Antibody Fv variants against a Bacteroidota S23 ribosomal protein

A leucine at the end of a helix, touched by both antibody chains, marks this site on the S23 ribosomal protein from Bacteroidota. The rest of the site is a mix of helices and loops. All structures and effects here come from computation, not from experiment.

Target: MRDFKKYDIWQLRHSFTLEIYKITSLFPKEELYGLTSQIRRACSSIPTNISEGCGRNSDKEFNQFLNIALGSANETEYLLILAKDLQYLNNEIAEKQIEKINSIKSKIYKLKQVLV

Starting Fv: VH: QVQLQQSGPRLVRPSQTLSLTCAISGDSVSSGQVTWSWIRQSPSRGLEWLGRTNYALVWLNDYAVSVKSRITVNPDTSRNQFTLQLNSVTPEDTALYYCARSGGGGGSGSPHAFAYWGQGTLVTVSS VL: QSALTQPASVSGSPGQSITISCTGTSSDIGLYSYVNWYQQHPDKAPKVLLYEVSKRPSGVSSRFSGSKSGNTASLTISGLQAEDQADYHCSSLTDSLLLVFGGGTKLTVL

This is the structural model for those sequences.
């Protein structure tokens, strides 16, 4: 069984989650169950799926959960771009968070390559 | 129905700490999607936003650059209030201080718009 | 020295239209639609007049309208009335998600 706490992406999860909550806490209340909820859910699904995949016995199963985590990272990125286009946050803030997501995606992709 | 009631001293000596309290009724200081701010007004600088606190998983703070080194805004959930603490005051900190709420949705509950204000507290900083 | 520039005073006669400008930068007025206007009568707290550039809260007369072009927001008061004599403040969200106010404009109704 793999120790999910040793992966760099899992180590970054808390600070990234806090930044997402801070950013979205300033969104219109009308988005609370819309865009705000969607971004927060997509962001939290990344470490959740890595942790679930680490509990699986085979590399094939682990790779499937890494695919789900990668999909959640892509969703988070899109939703941050949408929030920027809706003027809920500025380009600098969006790019900072997207930079963190791209680092996360890169780490997932490298891990998937080892499992092939 | 949201009401903000201010309290605190009206005279503070230079170099001391200015402390003001804003008691909230009709809402919770920990409500999501609202922010709690301090704003001051002087003849020379007009309205000046000083800082805010808001709750989102943890307590968050943001402060104006001009006062960031001296200001603290603290929530108090047990008393349903929030406080301003401004350290090392000078006569230039003499102003009418307001607390205010932004967000909360609906009409003028827009993010960053202040629809609810306290009554104001005139604080004089002098010897 | 407010971050946003407003004229110090403006005047008009009853029935006229007047416009108050609020000029910032591409990092505040020019960036976001979170531009607000407040009306303040003597000895009272400011009251939201317009939010998000041009939106009126319930109870605010349609004589008050707002617009934005580039780095300048404008408040227009049509059909000027004596009770419109007050101070008017603009505010904007900045690129750092902080708030800034204009210096304020005293409107005198002649």

Binder residues carry HC (heavy chain) or LC (light chain), and unprefixed residues belong to the target. Numbering is sequential along each chain. Each variant is made from, and compared with, the best design so far, called the incumbent.

The first variant is HC L60F/HC G105D/LC S33D. The CDR-H2 leucine rests on K22, the CDR-H3 glycine grazes K29 and E30, and the CDR-L1 serine hydrogen-bonds to Q87. The variant is predicted to bind more tightly and becomes the incumbent. Phenylalanine reaches Y21 as well as K22, and LC Y32 gains a hydrogen bond to N90, while the serine's bond and one from HC G106 to E30 disappear. The aromatic contact may outweigh those losses, but no swap is isolated here.

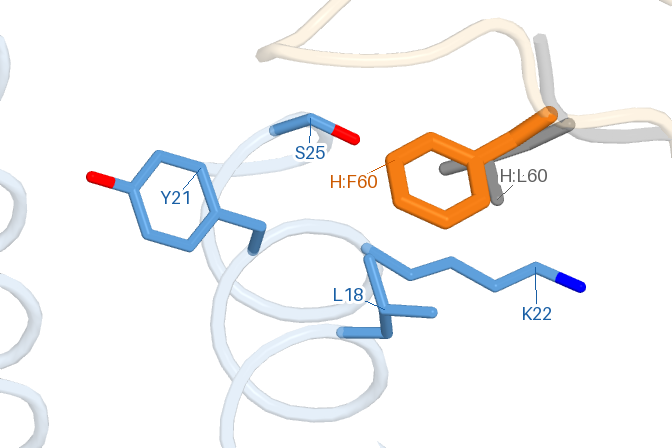
HC L60F beside L18, Y21, K22 and S25, with the old side chain gray, the new one orange and target residues blue. Only one of the repeated predictions is pictured each time, with dashes for its possible hydrogen bonds; the text goes by what most predictions agree on, which may be fewer bonds.

HC G32S replaces a CDR-H1 glycine that has no steady contact with the target. The modelled interface improves, and the swap is kept. Serine settles against L32, probably giving the loop a small extra foothold.

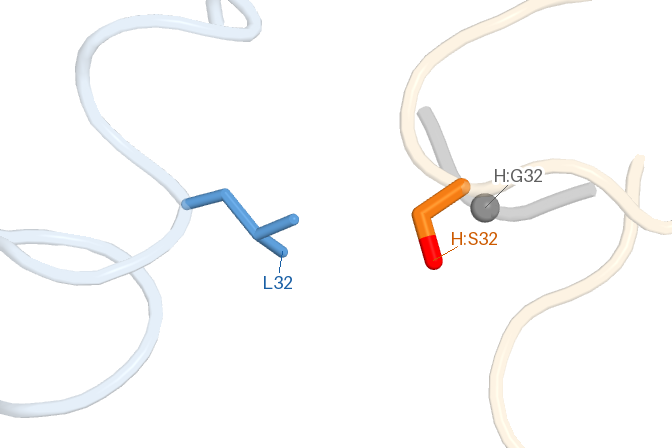
HC G32S with target L32.

HC D105G/LC D33S restores two starting residues. In the incumbent, the HC aspartate forms a salt bridge with K29, and the LC aspartate only brushes Q87. The pair comes out ahead in the prediction and is carried forward. LC S33 bonds to Q87 through both backbone and side chain, and the HC G106 backbone regains E30. Together these bonds seem to be worth more than the salt bridge.

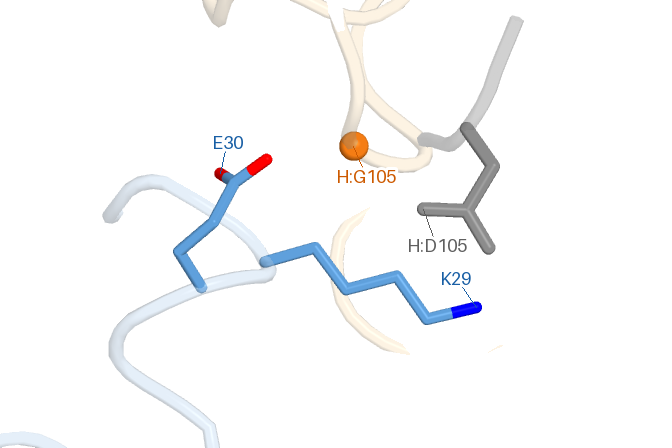
HC D105G with target K29 and E30.

LC Y32L changes a CDR-L1 tyrosine that lies against L89 and N90 and hydrogen-bonds to the backbone and side chain of N90. The swap is expected to reduce affinity, so the incumbent stays. Leucine touches Q87 and N90 but gives up L89 and those bonds, and LC S33 loses its backbone bond to Q87. Hydrophobic bulk alone apparently cannot replace a ring bearing a hydroxyl.

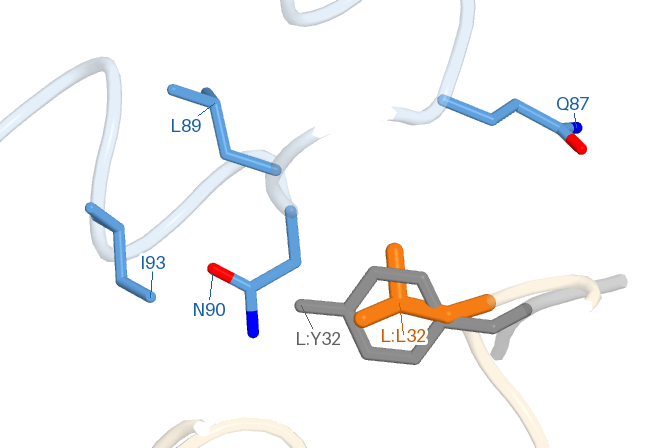
LC Y32L among Q87, L89, N90 and I93.

HC T35I/HC L57W/HC F60S alters a CDR-H1 threonine that skims L26, a CDR-H2 leucine on Y21, and the phenylalanine on Y21 and K22. The result is a large predicted loss. The variant cannot be placed reliably on the target, so there are no contacts to show which swap is responsible.

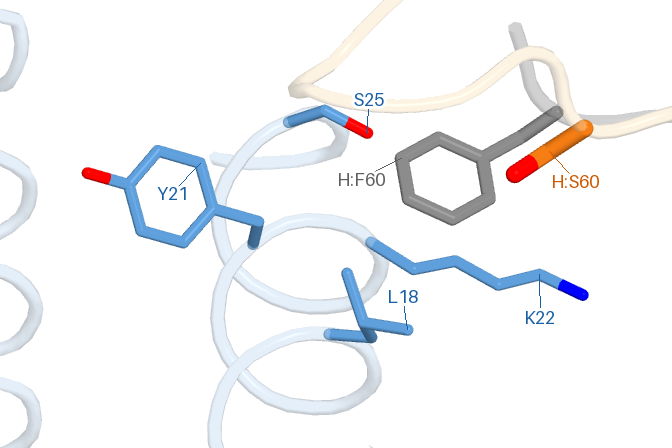
HC F60S with L18, Y21, K22 and S25.

HC S32R/HC Q33G changes neighbours in CDR-H1. The serine touches L32, while the glutamine hydrogen-bonds to the backbone of T24 and F27 and lies against S25, K29 and L32. This variant is predicted to bind more weakly. Arginine keeps the L32 contact but brings its positive charge near R40, and glycine retains only a faint touch on K29. Both repulsion and the lost bonds may contribute.

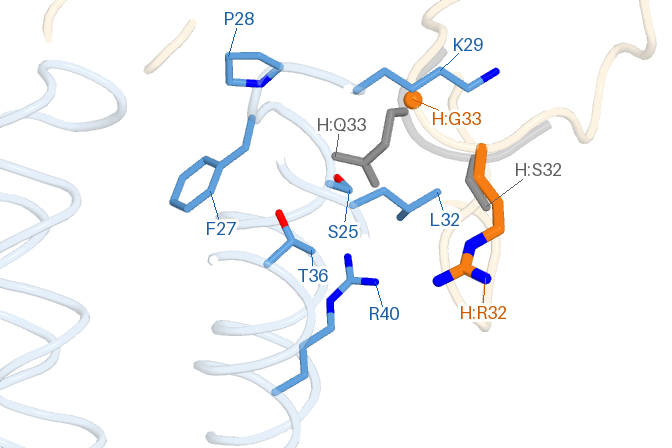
HC S32R/HC Q33G with S25, F27, K29, L32 and R40.

LC L31F enlarges a CDR-L1 leucine that sits against N90. The modelled interface deteriorates sharply. Phenylalanine still touches N90, but neighbouring LC Y32 loses a hydrogen bond to that residue and picks up contact with Q87. The ring may displace the tyrosine, though the contacts hardly explain so large a drop.

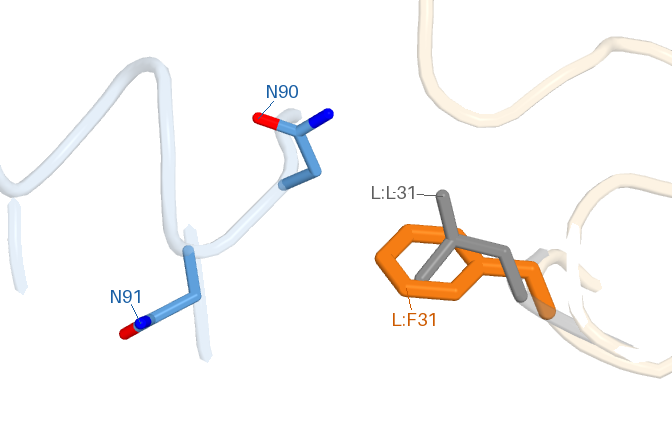
LC L31F beside N90 and N91.

HC R52L replaces a CDR-H2 arginine that leans on L26. It is expected to reduce affinity greatly. Leucine finds no steady contact, although HC H112 now meets L26. Since the arginine has no salt bridge with the target, its value probably lies in its reach.

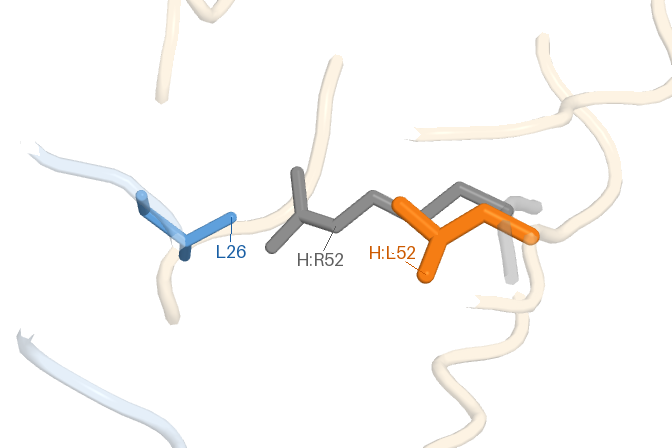
HC R52L with target L26.

HC F60V puts a small, branched side chain in place of the ring on Y21 and K22. It comes out behind in the prediction. Valine, like the starting leucine, holds K22 but misses Y21. This supports the idea that phenylalanine helps by spanning both.

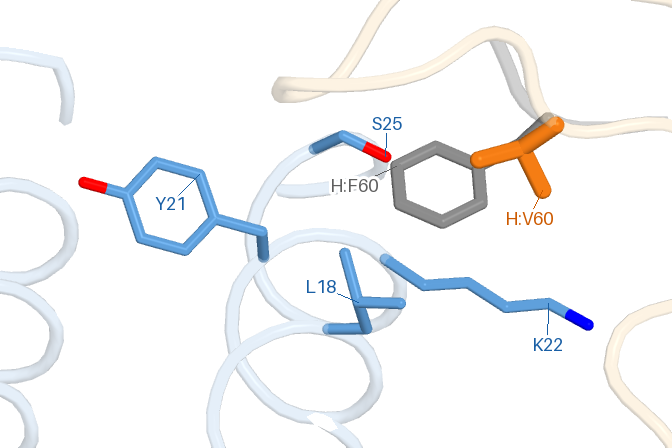
HC F60V with L18, Y21, K22 and S25.

LC S33L/LC Y34L replaces the serine bonded to Q87 and a tyrosine in light contact with P28, Q87 and Y88. The variant is predicted to bind much more weakly. LC L33 meets Q87 without hydrogen bonds, and LC L34 scarcely reaches it. LC Y32 also loses L89 and its bond to the N90 backbone, and HC G106 loses E30, suggesting a disturbance that spreads beyond the two swaps.

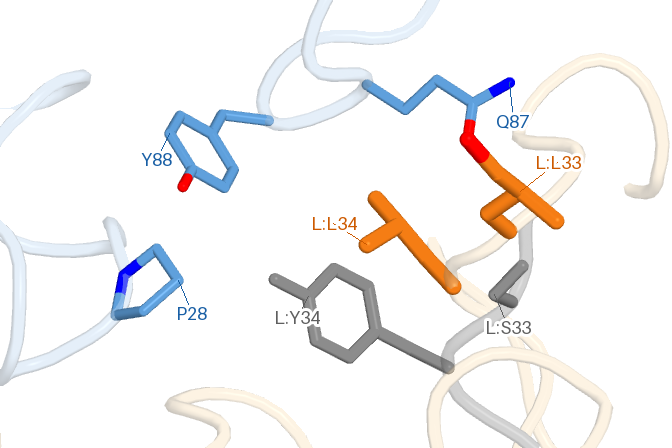
LC S33L/LC Y34L near P28, Q87 and Y88.

HC Q33Y/LC D95K changes the glutamine bonded to T24 and F27, along with a CDR-L3 aspartate that bonds to N90 through its backbone and sits near the like charge of E92. The outcome is a predicted loss. Lysine keeps the N90 bond and forms a salt bridge with E92. Tyrosine covers P28, K29, L32 and T36 but lacks the glutamine's bonds, and HC S32 slips off L32. The CDR-H1 losses probably outweigh the better charge pairing.

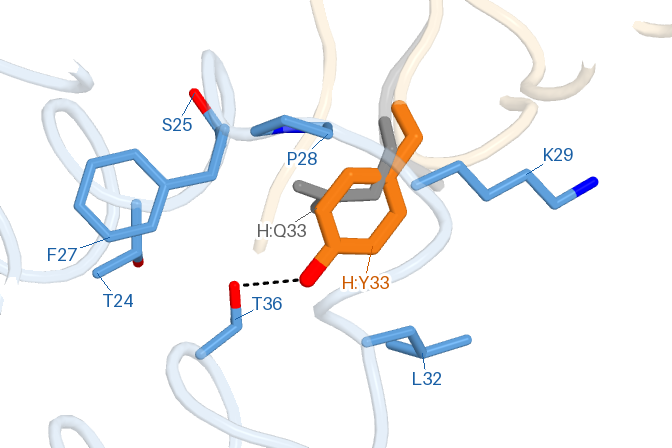
HC Q33Y among T24, F27, P28, K29, L32 and T36.

HC F60W/HC P111R enlarges the ring on Y21 and K22 and replaces a CDR-H3 proline resting on P28. It falls far behind in the prediction, with no dependable binding arrangement. Either larger side chain might crowd the interface, but the two cannot be judged separately.

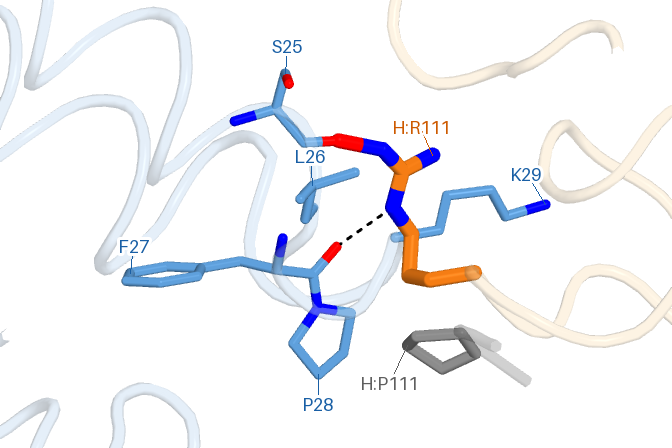
HC P111R beside target residues S25 to K29.

HC Q33I/LC L97Y exchanges the glutamine that holds the target backbone and a CDR-L3 leucine touching L26 and I93. A steep predicted loss follows, and the geometry of the complex is uncertain. Isoleucine cannot make side-chain hydrogen bonds and tyrosine may be too large, though no contacts confirm either explanation.

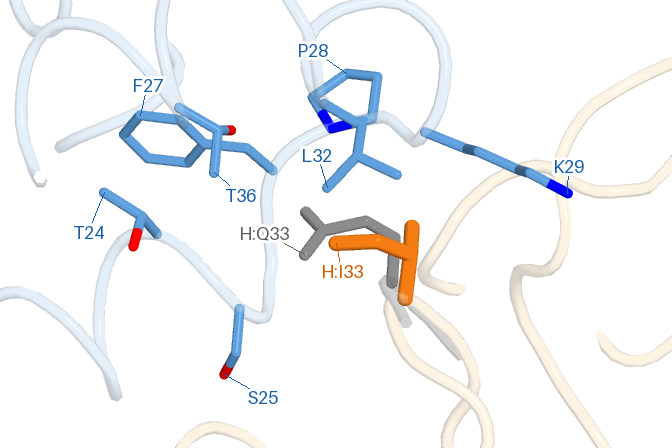
HC Q33I among T24, S25, F27, K29 and L32.

HC L57W, on its own, replaces the leucine against Y21. Predicted affinity is about unchanged, and the incumbent stays. Tryptophan spreads along the helix over H14, T17, L18 and Y21, yet the wider contact brings no clear benefit. Its tolerance here suggests that the earlier triple containing it suffers from HC T35I, HC F60S or the combination.

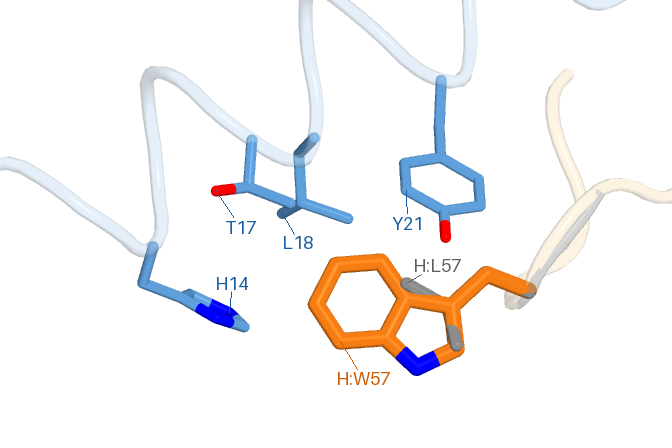
HC L57W with H14, T17, L18 and Y21.

HC Q33G/HC G104S/LC Y32D alters the glutamine bonded to T24 and F27, a CDR-H3 glycine grazing K29, and the tyrosine on L89 and N90. It is expected to reduce affinity severely, and no trustworthy placement emerges. Removing hydrogen-bonding side chains from both chains at once is a plausible cause.

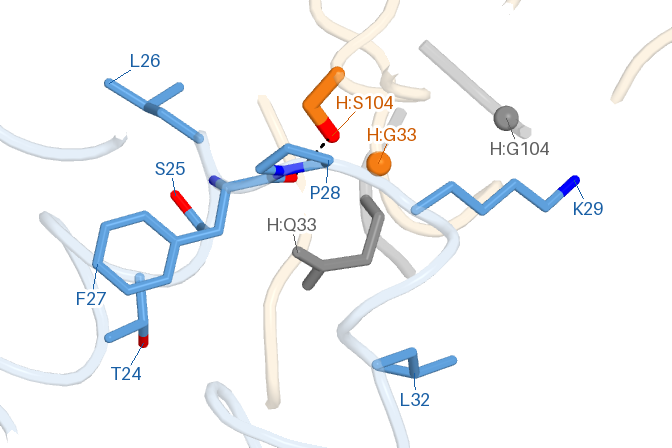
HC Q33G/HC G104S beside target residues T24 to K29 and L32.

HC A56T/LC S33L changes a CDR-H2 alanine loosely touching Y21, S25 and R40, plus the serine bonded to Q87. The modelled interface deteriorates greatly. Threonine presses on Y21 and S25 and hydrogen-bonds to R40, but HC S32 loses L32 and HC V58 loses L18. Leucine again touches Q87 without bonding. Both variants containing LC S33L fare poorly, which casts suspicion on that swap without isolating it.

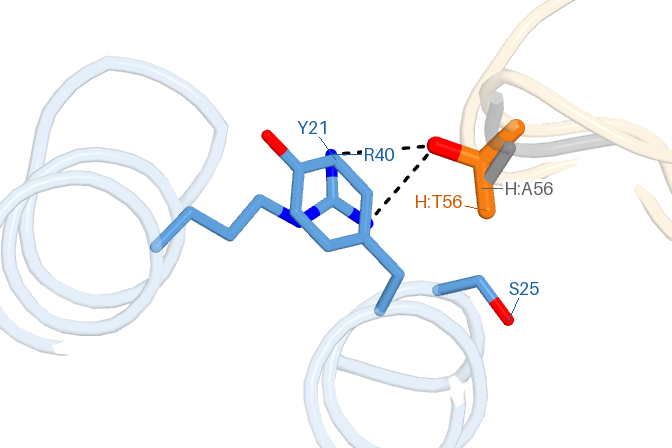
HC A56T with Y21, S25 and R40.

The best design overall is the third variant, which differs from the start by HC G32S/HC L60F. It is predicted to bind far more tightly than the starting Fv, and its interface is modelled with confidence.

Final Fv: VH: QVQLQQSGPRLVRPSQTLSLTCAISGDSVSSSQVTWSWIRQSPSRGLEWLGRTNYALVWFNDYAVSVKSRITVNPDTSRNQFTLQLNSVTPEDTALYYCARSGGGGGSGSPHAFAYWGQGTLVTVSS VL: QSALTQPASVSGSPGQSITISCTGTSSDIGLYSYVNWYQQHPDKAPKVLLYEVSKRPSGVSSRFSGSKSGNTASLTISGLQAEDQADYHCSSLTDSLLLVFGGGTKLTVL

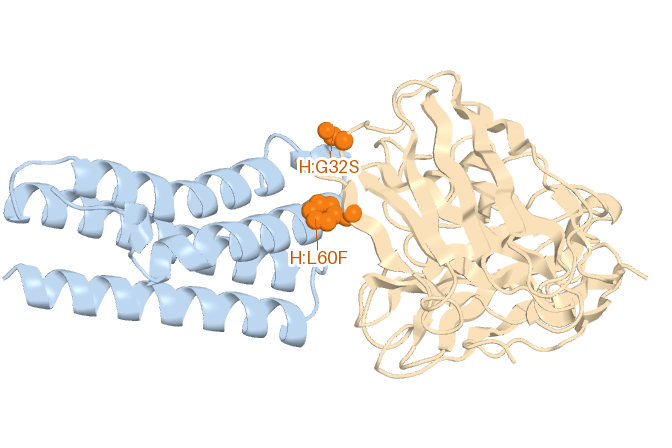
The final complex, with the target pale blue, the binder pale orange and side chains that differ from the start as orange spheres.

Against this target, the predictions favor well-fitted packing on the helices and hydrogen bonds around the loops. The packing calls for an aromatic ring at HC F60 spanning Y21 and K22, the long side chain of HC R52 reaching L26, and a small residue at HC S32 against L32. The hydrogen bonds come from HC Q33 to the backbone of T24 and F27, LC Y32 to N90 and LC S33 to Q87, with a glycine-rich CDR-H3 approaching E30. HC position 57 accepts leucine or tryptophan. HC P111 and LC L97 are sensible to keep, although they are varied only alongside other swaps. HC N54 on S25 and the HC D62 salt bridge with K22 persist but are untested.

The predictions argue against shortening HC R52 or HC F60, putting phenylalanine at LC position 31, and trading hydrogen-bonding side chains for hydrophobic ones. In these variants, an added salt bridge or broader contact does not make up for the loss of those bonds.